# Design review: a minibinder against a phosphohexomutase domain

## The two sequences

The target is an alpha-D-phosphohexomutase alpha/beta/alpha domain-containing protein from Nitrospiraceae: MGLRLVEHTKKEEGVTINPAIFREYDIRGIWGKDLTEEVIEKTGRAFAFYLRNTLQKEKIKISIGRDVRLSSITLFHALSRGLLKSGIDVVDIGVCPTPLQYFSLFHLPVDGGVMITGSHNPPEFNGMKLSVGKETIYGEKIQNIKRIIEQGNFINGEGTIGAYEIIPAYREYLKKDFAQLGGIKVVVDAGKWYRRPCCASSDERPRL

The starting binder, a minibinder of 72 residues: SRTLTVRVNPENLPRAIVALMPILFSLLLDESDDEDEFEEILEAIYEFLEEVEDPVEEHGSATVTIEIPDNQ

The predicted pose of the binder on its target:
Amino acid sequence: MGLRLVEHTKKEEGVTINPAIFREYDIRGIWGKDLTEEVIEKTGRAFAFYLRNTLQKEKIKISIGRDVRLSSITLFHALSRGLLKSGIDVVDIGVCPTPLQYFSLFHLPVDGGVMITGSHNPPEFNGMKLSVGKETIYGEKIQNIKRIIEQGNFINGEGTIGAYEIIPAYREYLKKDFAQLGGIKVVVDAGKWYRRPCCASSDERPRL
Amino acid sequence: SRTLTVRVNPENLPRAIVALMPILFSLLLDESDDEDEFEEILEAIYEFLEEVEDPVEEHGSATVTIEIPDNQ
Repeated sequence: MGLRLVEHTKKEEGVTINPAIFREYDIRGIWGKDLTEEVIEKTGRAFAFYLRNTLQKEKIKISIGRDVRLSSITLFHALSRGLLKSGIDVVDIGVCPTPLQYFSLFHLPVDGGVMITGSHNPPEFNGMKLSVGKETIYGEKIQNIKRIIEQGNFINGEGTIGAYEIIPAYREYLKKDFAQLGGIKVVVDAGKWYRRPCCASSDERPRL
Repeated sequence: SRTLTVRVNPENLPRAIVALMPILFSLLLDESDDEDEFEEILEAIYEFLEEVEDPVEEHGSATVTIEIPDNQ
């Protein structure tokens, strides 16, 4: 015996989603034009479907961080609505740099996350970087989000939202005792050695 | 000296970023007890991590090389 639950998704006419927002490594566009509350809420609904199918878990929780742009708080609320309506729990980690959203994937009992950030774009832009587990999704996985929206393949549920102060946790993580590491050099793409403040060590600084 | 080279891609980007945080903090660490200097160190860490994030987000990869002296 089985009752089949039929999801009644109403397809809305007159709403066009610019397919160019689904980039290789993120979802990105102009706030108020390409990225509206409706588009972002549907993106949240689609990401929830994607998470459910990928993770095969009954309870899924994700962290969401955002940058300081004025549009980022509005995107946060729209995205959260989509996720919550789809039965995904949300941890609001607030305004933080992208590295701290990545930190949250390891520090919190979450199954993925989103960082809302315009990155280096002009102020009218915004975007979202998506993670499942401890990895960012990209390429065809982002295109799958677009396809779920186009198909209207949404799930229904009631998620919960809570807050967590990620910055204090990060500060505590950094304060762990590390051996003095004098002489260590770090280079990105064989470019520059980085040792902030690029200092010649004073007599007061440890050398490792 | 030993050299550790890590290829960073979208799959391992979060782990690479998190692993680099305490290394960068230790390199920038100073005996300061001034909270303003701590915040400056944090800003420098975030700026460096953008040097890792940007190539991954633009081209799908970045290379991070760490040179570790033999004596620790």

The structures and binding changes described here are a computational model's predictions; none of them was observed in an experiment.

## The site

The target offered three kinds of surface. The first was greasy and partly aromatic, built from helix residues such as Leu100, Tyr102, Phe103, Phe106, Tyr170, Tyr173 and Leu174. The second was a strand, Lys185 to Asp189, open to backbone pairing. The third was a set of polar and charged points, among them Lys129, Thr136, Tyr138 and Arg171.

The starting binder met the helices with its own two helices and paired its second strand (Thr63, Thr65 and Glu67) with the target's strand. Its Pro10 loop paired with the target's Thr136 through the backbone. The starting binder was the first baseline.

## Trial 1: arginine 15 to glutamine, isoleucine 23 to serine, glutamate 57 to proline

Per the model, arginine 15 to glutamine, isoleucine 23 to serine and glutamate 57 to proline together probably lowered affinity by a large margin. The baseline was kept. In it, the binder's Arg15 lay on the target's Phe106, Ile23 only grazed Val186, and Glu57 formed a salt bridge with Lys129. The model could not place the variant reliably, so no new contacts can be read. Proline has no charge to offer Lys129, which may have contributed, but the three replacements were not separated.

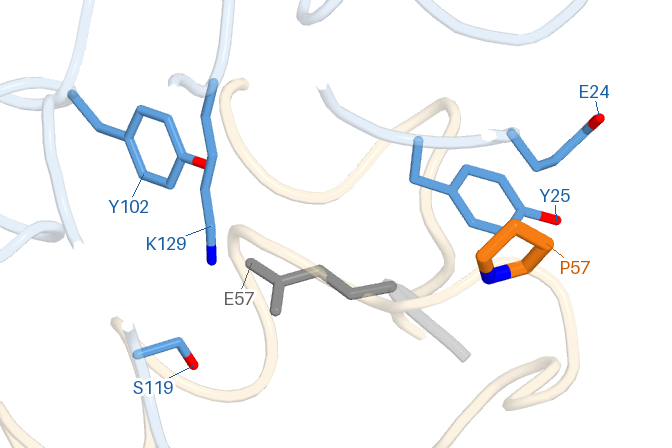
Glutamate 57 to proline, laid onto the earlier pose, with old side chain gray, new one orange, and the target's Glu24, Tyr25, Tyr102, Ser119 and Lys129 blue. Each close-up shows one of several predicted models, with close polar atoms joined by dashes; some don't hold up in repeat predictions, and the text doesn't count them.

## Trial 2: aspartate 30 to tyrosine, glutamate 31 to aspartate, valine 56 to glutamine

With aspartate 30 to tyrosine, glutamate 31 to aspartate and valine 56 to glutamine, the complex was predicted to weaken greatly, and the baseline stood. The binder's Asp30 and Glu31 sat in the loop between its helices without steady target contact, and Val56 in helix 2 made only slight contact with the target's Tyr25. No dependable placement emerged for the variant. The old contacts do not explain so large a loss.

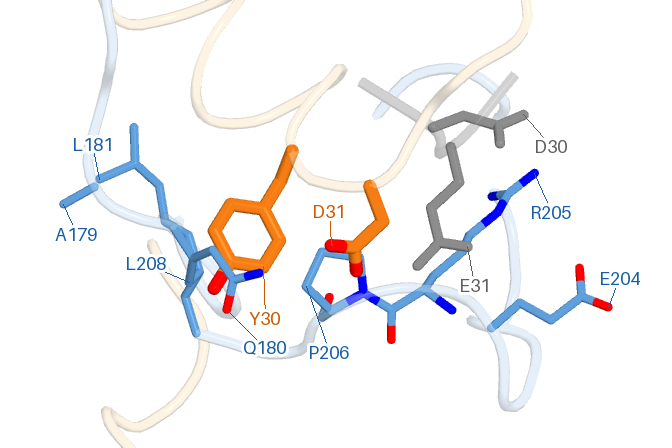
Aspartate 30 to tyrosine and glutamate 31 to aspartate, laid onto the earlier pose, near the target's Ala179, Gln180, Leu181, Glu204, Arg205, Pro206 and Leu208.

## Trial 3: valine 18 to tryptophan, histidine 59 to glycine, glutamate 67 to leucine

Once valine 18 to tryptophan, histidine 59 to glycine and glutamate 67 to leucine were introduced, the predicted interaction between binder and target weakened greatly. The baseline did not change. There, the binder's Val18 filled a spot against the target's Phe103 and Phe106, His59 lay at the edge of Tyr25, and Glu67 rested on Lys185 while its backbone paired with that residue. The variant had no trustworthy pose. Leucine removed the negative charge facing Lys185, a possible part of the loss, though the other two replacements may have mattered as much.

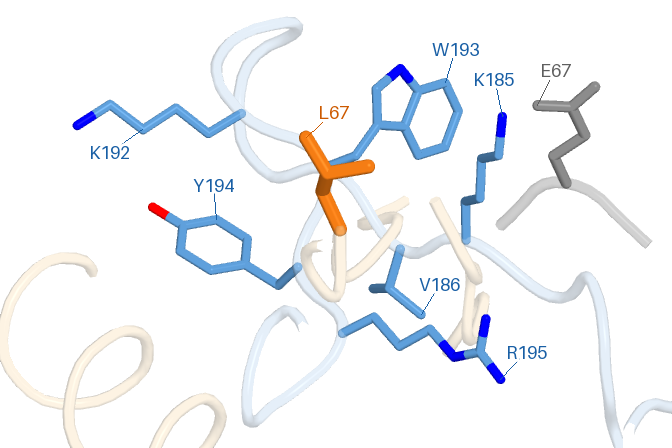
Glutamate 67 to leucine, laid onto the earlier pose, near the target's Lys185, Val186, Lys192, Trp193, Tyr194 and Arg195.

## Trial 4: proline 22 to aspartate, phenylalanine 48 to tyrosine, isoleucine 66 to threonine

Carrying proline 22 to aspartate, phenylalanine 48 to tyrosine and isoleucine 66 to threonine, the binder was predicted to bind far worse than the baseline, which was retained. The baseline's Pro22 lay against the target's Tyr173 and Phe178, Phe48 against Val186, Val188 and Tyr194, and Ile66 against Val186. The model found no settled arrangement for the variant. Threonine is smaller and more polar than isoleucine, so a poorer fit to Val186 may have played a part; the trial cannot apportion the blame.

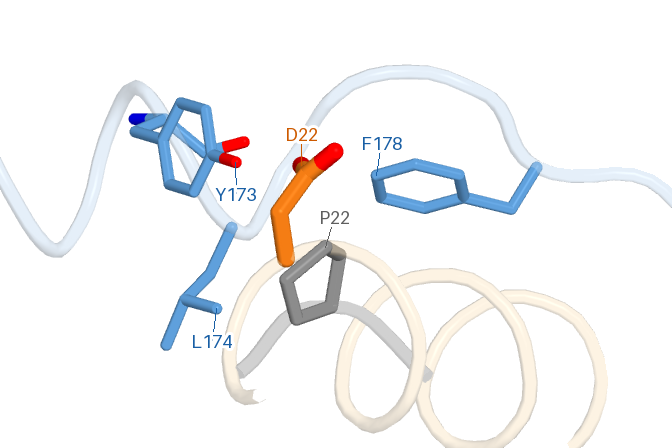
Proline 22 to aspartate, laid onto the earlier pose, near the target's Tyr173, Leu174 and Phe178.

## Trial 5: glutamate 11 to lysine, isoleucine 23 to tyrosine, glutamate 31 to leucine

Predicted binding of the target after glutamate 11 to lysine, isoleucine 23 to tyrosine and glutamate 31 to leucine deteriorated sharply, leaving the baseline in place. The binder's Glu11, in the loop before helix 1, hydrogen-bonded to the target's Tyr138 and lay along Glu135. Ile23 had only a marginal contact with Val186, and Glu31 had none that lasted. The variant's pose was too uncertain to interpret. Lysine lacks glutamate's acid group, so losing the bond to Tyr138 is one plausible cause.

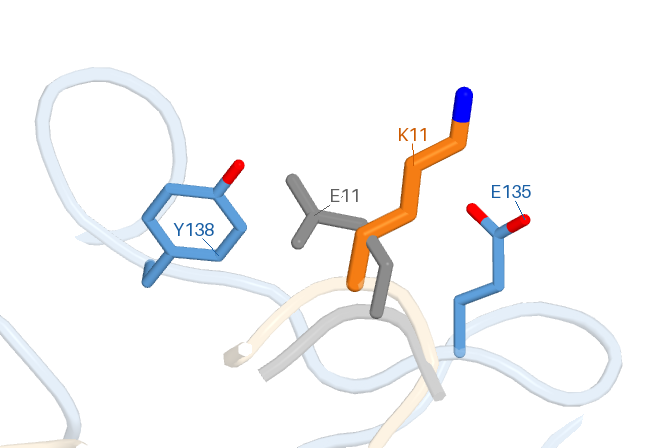
Glutamate 11 to lysine near the target's Glu135 and Tyr138.

## Trial 6: proline 10 to leucine, glutamate 58 to tyrosine

By the model's reckoning, the variant with proline 10 to leucine and glutamate 58 to tyrosine was a much weaker binder than the baseline, and it was dropped. The binder's Pro10 lay between the target's Tyr25 and Tyr138 and paired with Thr136 through its backbone. Glu58, in helix 2, made glancing contact with Tyr25. No reliable pose was found. Leucine is nonpolar, as proline is, so polarity at position 10 does not account for the result, and the cause remains open.

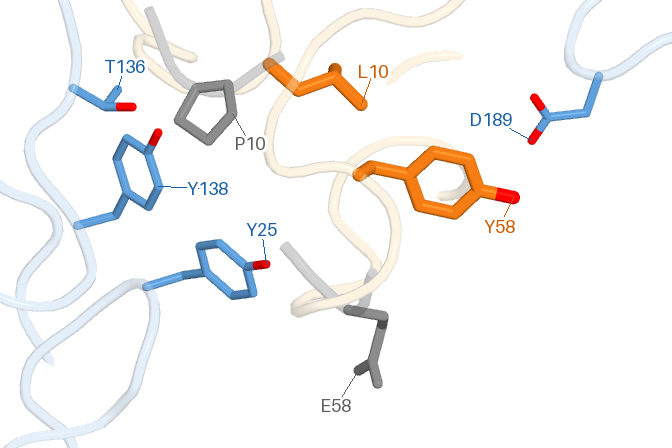
Proline 10 to leucine and glutamate 58 to tyrosine, laid onto the earlier pose, near the target's Tyr25, Thr136, Tyr138 and Asp189.

## Trial 7: leucine 13 to isoleucine, glutamate 39 to arginine, aspartate 54 to glutamate

Per the model, leucine 13 to isoleucine, glutamate 39 to arginine and aspartate 54 to glutamate together probably lowered affinity by a wide margin. The baseline remained. Here a pose could be read, and it had shifted. Ile13 still covered the target's Tyr102, but the salt bridge from the binder's Glu39 to Arg171 was gone, Glu54 had lost Asp54's hydrogen bond to His120, and Pro10 no longer paired with Thr136. Arginine 39 put a positive charge where a negative one had faced Arg171, a likely contributor.

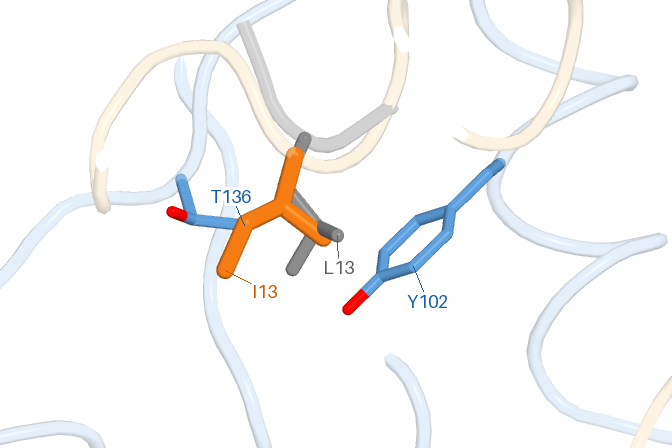
Leucine 13 to isoleucine near the target's Tyr102 and Thr136.

## Trial 8: isoleucine 23 to tryptophan, leucine 28 to aspartate

With isoleucine 23 to tryptophan and leucine 28 to aspartate, the complex was predicted to hold about as well as before. The baseline was not replaced. Trp23 now covered the target's Phe178, Leu181 and Ile184, where Ile23 had scarcely reached Val186. Asp28 gave up Leu28's contact with Arg196. The pose moved: the binder's Met21 left Pro99 and Tyr170, while Glu35 gained a salt bridge with Arg171. The large aromatic side chain of Trp23 may have offset what was lost.

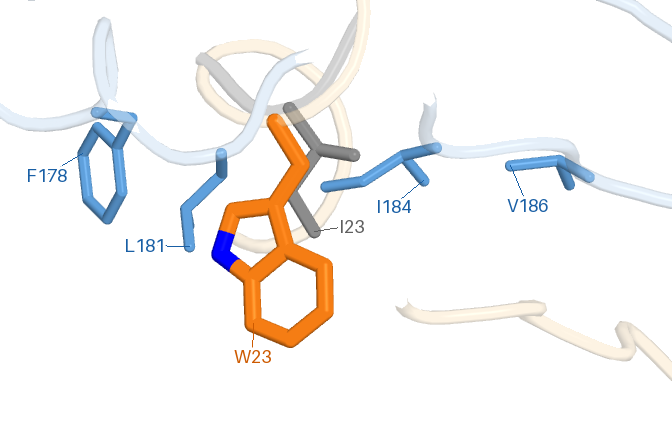
Isoleucine 23 to tryptophan near the target's Phe178, Leu181, Ile184 and Val186.

## Trial 9: glutamate 11 to methionine, glutamate 47 to glutamine, glutamate 58 to tyrosine

Once glutamate 11 to methionine, glutamate 47 to glutamine and glutamate 58 to tyrosine were introduced, the interaction was predicted to weaken greatly. The baseline carried on. Glu47 had no steady contact to lose, and Glu58 had little. Glu11 had more at stake, with its hydrogen bond to the target's Tyr138. The variant could not be placed with confidence. Methionine, like lysine in trial 5, has no acid group to keep that bond, which may be relevant, although tyrosine 58 had also appeared in an earlier poor variant.

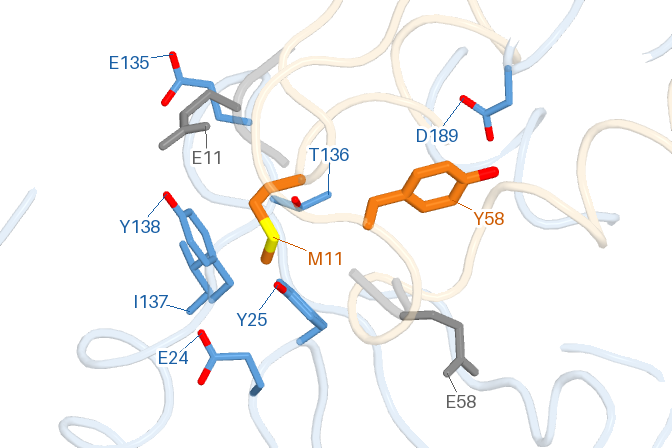
Glutamate 11 to methionine and glutamate 58 to tyrosine, laid onto the earlier pose, near the target's Glu24, Tyr25, Glu135, Thr136, Ile137, Tyr138 and Asp189.

## Trial 10: glutamate 39 to aspartate, phenylalanine 48 to asparagine

Carrying glutamate 39 to aspartate and phenylalanine 48 to asparagine, the binder was predicted to bind far worse than the baseline, which stayed. Asp39 kept the salt bridge with the target's Arg171. Asn48 exchanged Phe48's contacts with Val186, Val188 and Tyr194 for one with Trp193. Elsewhere, the binder's Pro10 lost its backbone pairing with Thr136, and Glu57 came close to the target's Asp26. Those like charges would repel, which may have added to the loss.

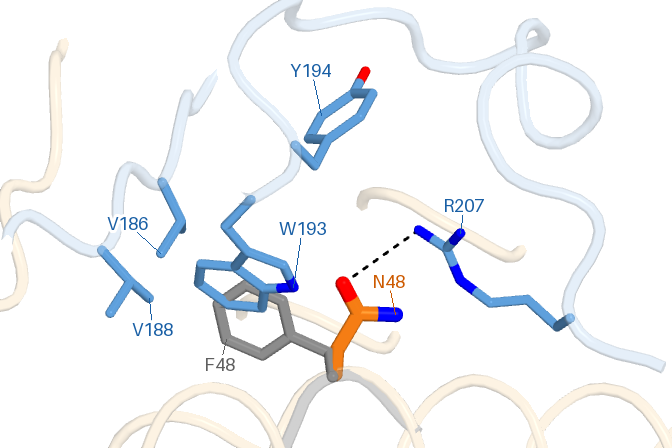
Phenylalanine 48 to asparagine near the target's Val186, Val188, Trp193, Tyr194 and Arg207.

## Trial 11: phenylalanine 25 to leucine, tyrosine 46 to phenylalanine

Predicted binding of the target after phenylalanine 25 to leucine and tyrosine 46 to phenylalanine remained comparable, and the baseline was left alone. Leu25 held on to the target's Leu174. Phe46 kept Tyr46's place against Pro97, Leu100 and Tyr170 and added Pro99. The pose shifted, costing Ser26 its contact with Leu181 and Phe38 its contact with Arg171. Both new side chains are nonpolar, which probably suited these greasy surroundings; tyrosine's hydroxyl did not appear essential.

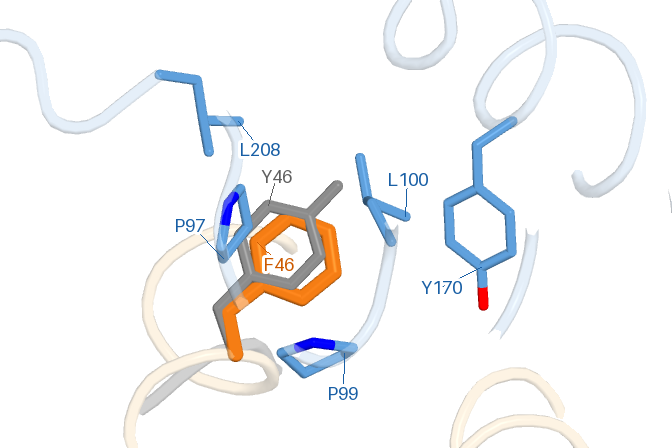
Tyrosine 46 to phenylalanine, with the old binder laid onto the new pose, near the target's Pro97, Pro99, Leu100, Tyr170 and Leu208.

## Trial 12: leucine 28 to isoleucine, histidine 59 to valine

By the model's reckoning, the variant with leucine 28 to isoleucine and histidine 59 to valine was a far weaker binder than the baseline, which was kept. The binder's Leu28, late in helix 1, touched the target's Arg196, and His59, near the end of helix 2, brushed Tyr25. The variant had no pose worth reading. Isoleucine matches leucine in size and polarity, and these contacts were modest, so they leave the size of the drop unexplained.

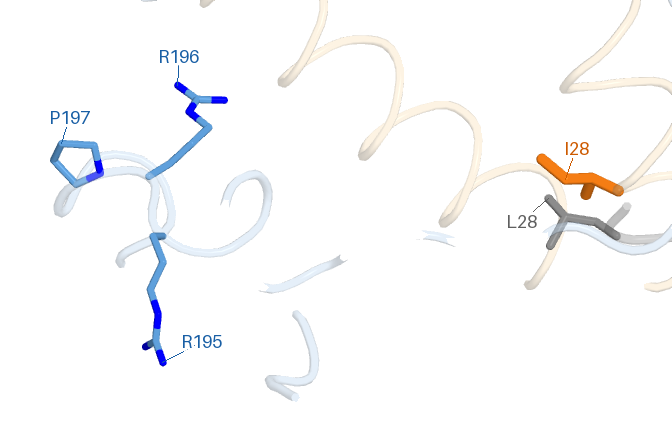
Leucine 28 to isoleucine near the target's Arg195, Arg196 and Pro197.

## Trial 13: serine 26 to lysine, phenylalanine 48 to lysine

Per the model, serine 26 to lysine and phenylalanine 48 to lysine together probably raised affinity, and this variant became the new baseline. Lys26, in helix 1, reached the target's Phe178 and Gln180, where Ser26 had touched Leu181. Lys48 made no steady contact, so Phe48's packing on Val186, Val188 and Tyr194 was given up. Lysine's greater length at position 26 may have helped. The pair was not separated, but the phenylalanine's contacts were evidently not indispensable in the model.

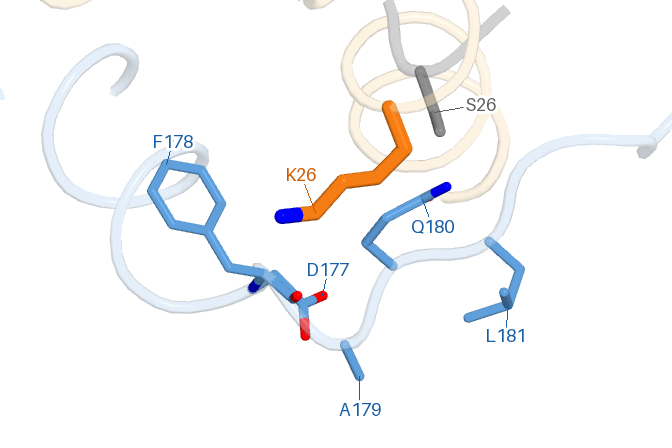
Serine 26 to lysine near the target's Asp177, Phe178, Ala179, Gln180 and Leu181.

## Trial 14: glutamate 35 to tyrosine, isoleucine 66 to glycine, glutamate 67 to lysine

With glutamate 35 to tyrosine, isoleucine 66 to glycine and glutamate 67 to lysine, the complex was predicted to weaken greatly, so the trial 13 design remained the baseline. Tyr35 gained contacts with the target's Arg171 and Leu174 and a hydrogen bond to Lys175. On strand 2, however, Gly66 and Lys67 held no steady contact, and Glu67's backbone pairing with Lys185 disappeared. The binder adopted a different pose. Lysine 67 would have set like charges against each other at Lys185, a plausible contributor.

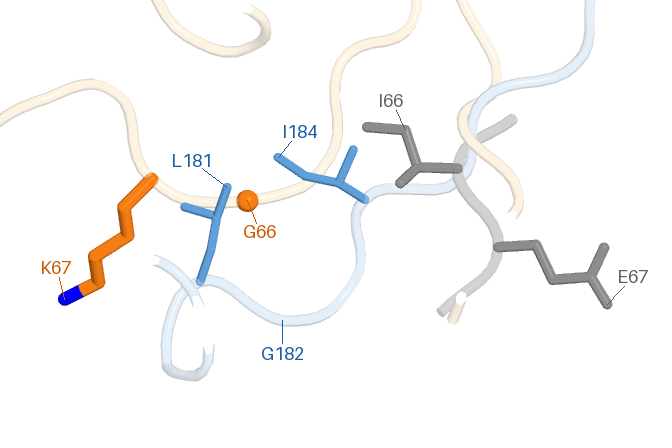
Glutamate 67 to lysine and isoleucine 66 to glycine, with the old binder laid onto the new pose, near the target's Leu181, Gly182 and Ile184.

## Trial 15: arginine 15 to alanine, methionine 21 to glycine, proline 22 to lysine

Once arginine 15 to alanine, methionine 21 to glycine and proline 22 to lysine were introduced, the predicted interaction strengthened, and the variant became the baseline. Ala15 still lay on the target's Phe106. Gly21 gave up Met21's packing on Pro99 and Tyr170. Lys22 kept Pro22's contact with Tyr173, added Phe178, and used its side chain to hydrogen-bond to the backbone of Tyr173 and Lys176. That new polar link may account for some of the gain, though no single replacement was isolated.

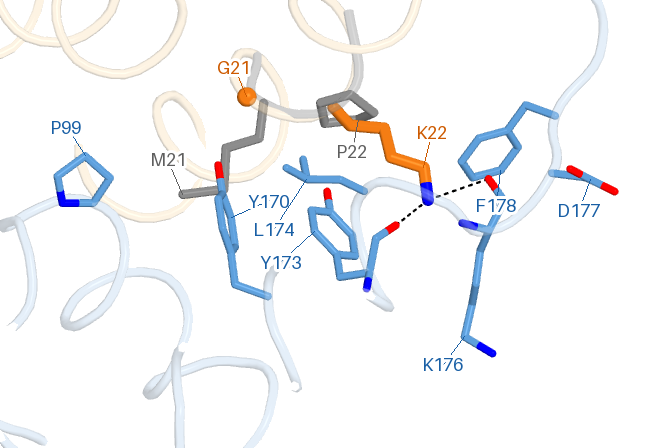
Proline 22 to lysine and methionine 21 to glycine near the target's Pro99, Tyr170, Tyr173, Leu174, Lys176, Asp177 and Phe178.

## Trial 16: proline 10 to methionine, proline 14 to tyrosine, glutamate 50 to aspartate

Carrying proline 10 to methionine, proline 14 to tyrosine and glutamate 50 to aspartate, the binder was predicted to bind far worse than the baseline, which was retained. Tyr14 kept Pro14's contacts, added Ser131 and hydrogen-bonded to the target's Thr136. Met10 still lay on Tyr25 and Tyr138 but lost the backbone pairing with Thr136. Glu11 lost its bond to Tyr138, and Leu13 left Tyr102. Asp50, like Glu50, hardly met His120. Tyrosine's extra bulk may have helped push the loop out of place.

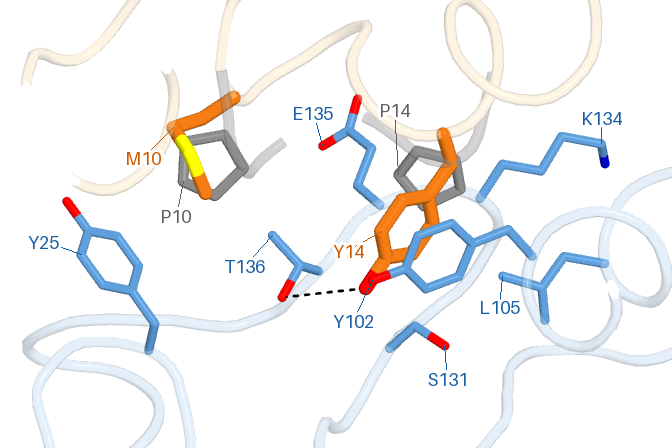
Proline 14 to tyrosine and proline 10 to methionine near the target's Tyr25, Tyr102, Leu105, Ser131, Lys134, Glu135 and Thr136.

## The final design

The best design overall was the trial 15 variant, which joined alanine 15, glycine 21 and lysine 22 to the lysines at 26 and 48. Its predicted binding was far better than the starting binder's, and its modelled interface was confident.

The final binder: SRTLTVRVNPENLPAAIVALGKILFKLLLDESDDEDEFEEILEAIYEKLEEVEDPVEEHGSATVTIEIPDNQ

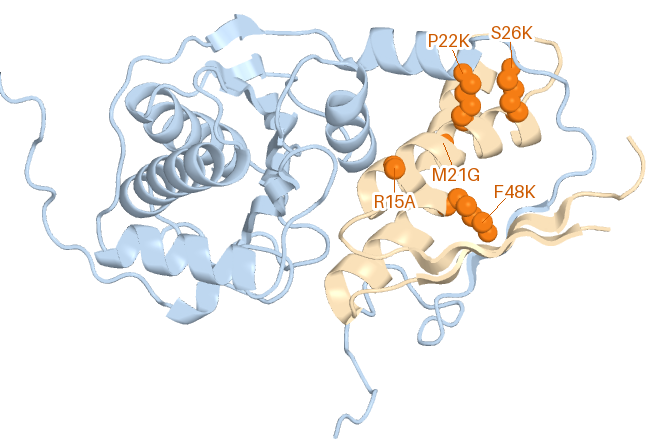
The whole final complex, with the target pale blue, the binder pale orange, and the side chains that differ from the start as orange spheres.

## What this target wants from a binder

The predictions favor keeping the loop before helix 1 intact. Its Pro10 paired through the backbone with the target's Thr136, and its Glu11 bonded to Tyr138. Every variant altered at either position fared far worse, though always alongside other replacements. New contacts did not compensate for a displaced loop in trial 16.

On helix 1, the predictions favor nonpolar side chains at 13, 14, 17 and 18 against Tyr102, Phe103 and Phe106, with small alanine accepted at 15. Farther along, lysines at 22 and 26 suited the stretch from Tyr173 to Leu181, while aspartate at 22 appeared only in a poor combination. Position 23 tolerated tryptophan in one pairing.

On helix 2, they favor an aromatic residue at 46, where phenylalanine served about as well as tyrosine, and acids at 39 and 57 facing Arg171 and Lys129. Aspartate at 39 kept its salt bridge yet came in a poor pair, so that bridge alone was not enough. Position 48 did not need its phenylalanine: lysine was part of an improvement, while tyrosine and asparagine were in losing sets.

On strand 2, they favor preserving the backbone pairing with Lys185, Val187 and Asp189, a nonpolar residue at 66 and glutamate at 67. What to avoid, with the same caution about combined replacements, is a positive charge facing Arg171 or Lys185, bulk at position 14, and trading the loop or strand pairing for contacts elsewhere.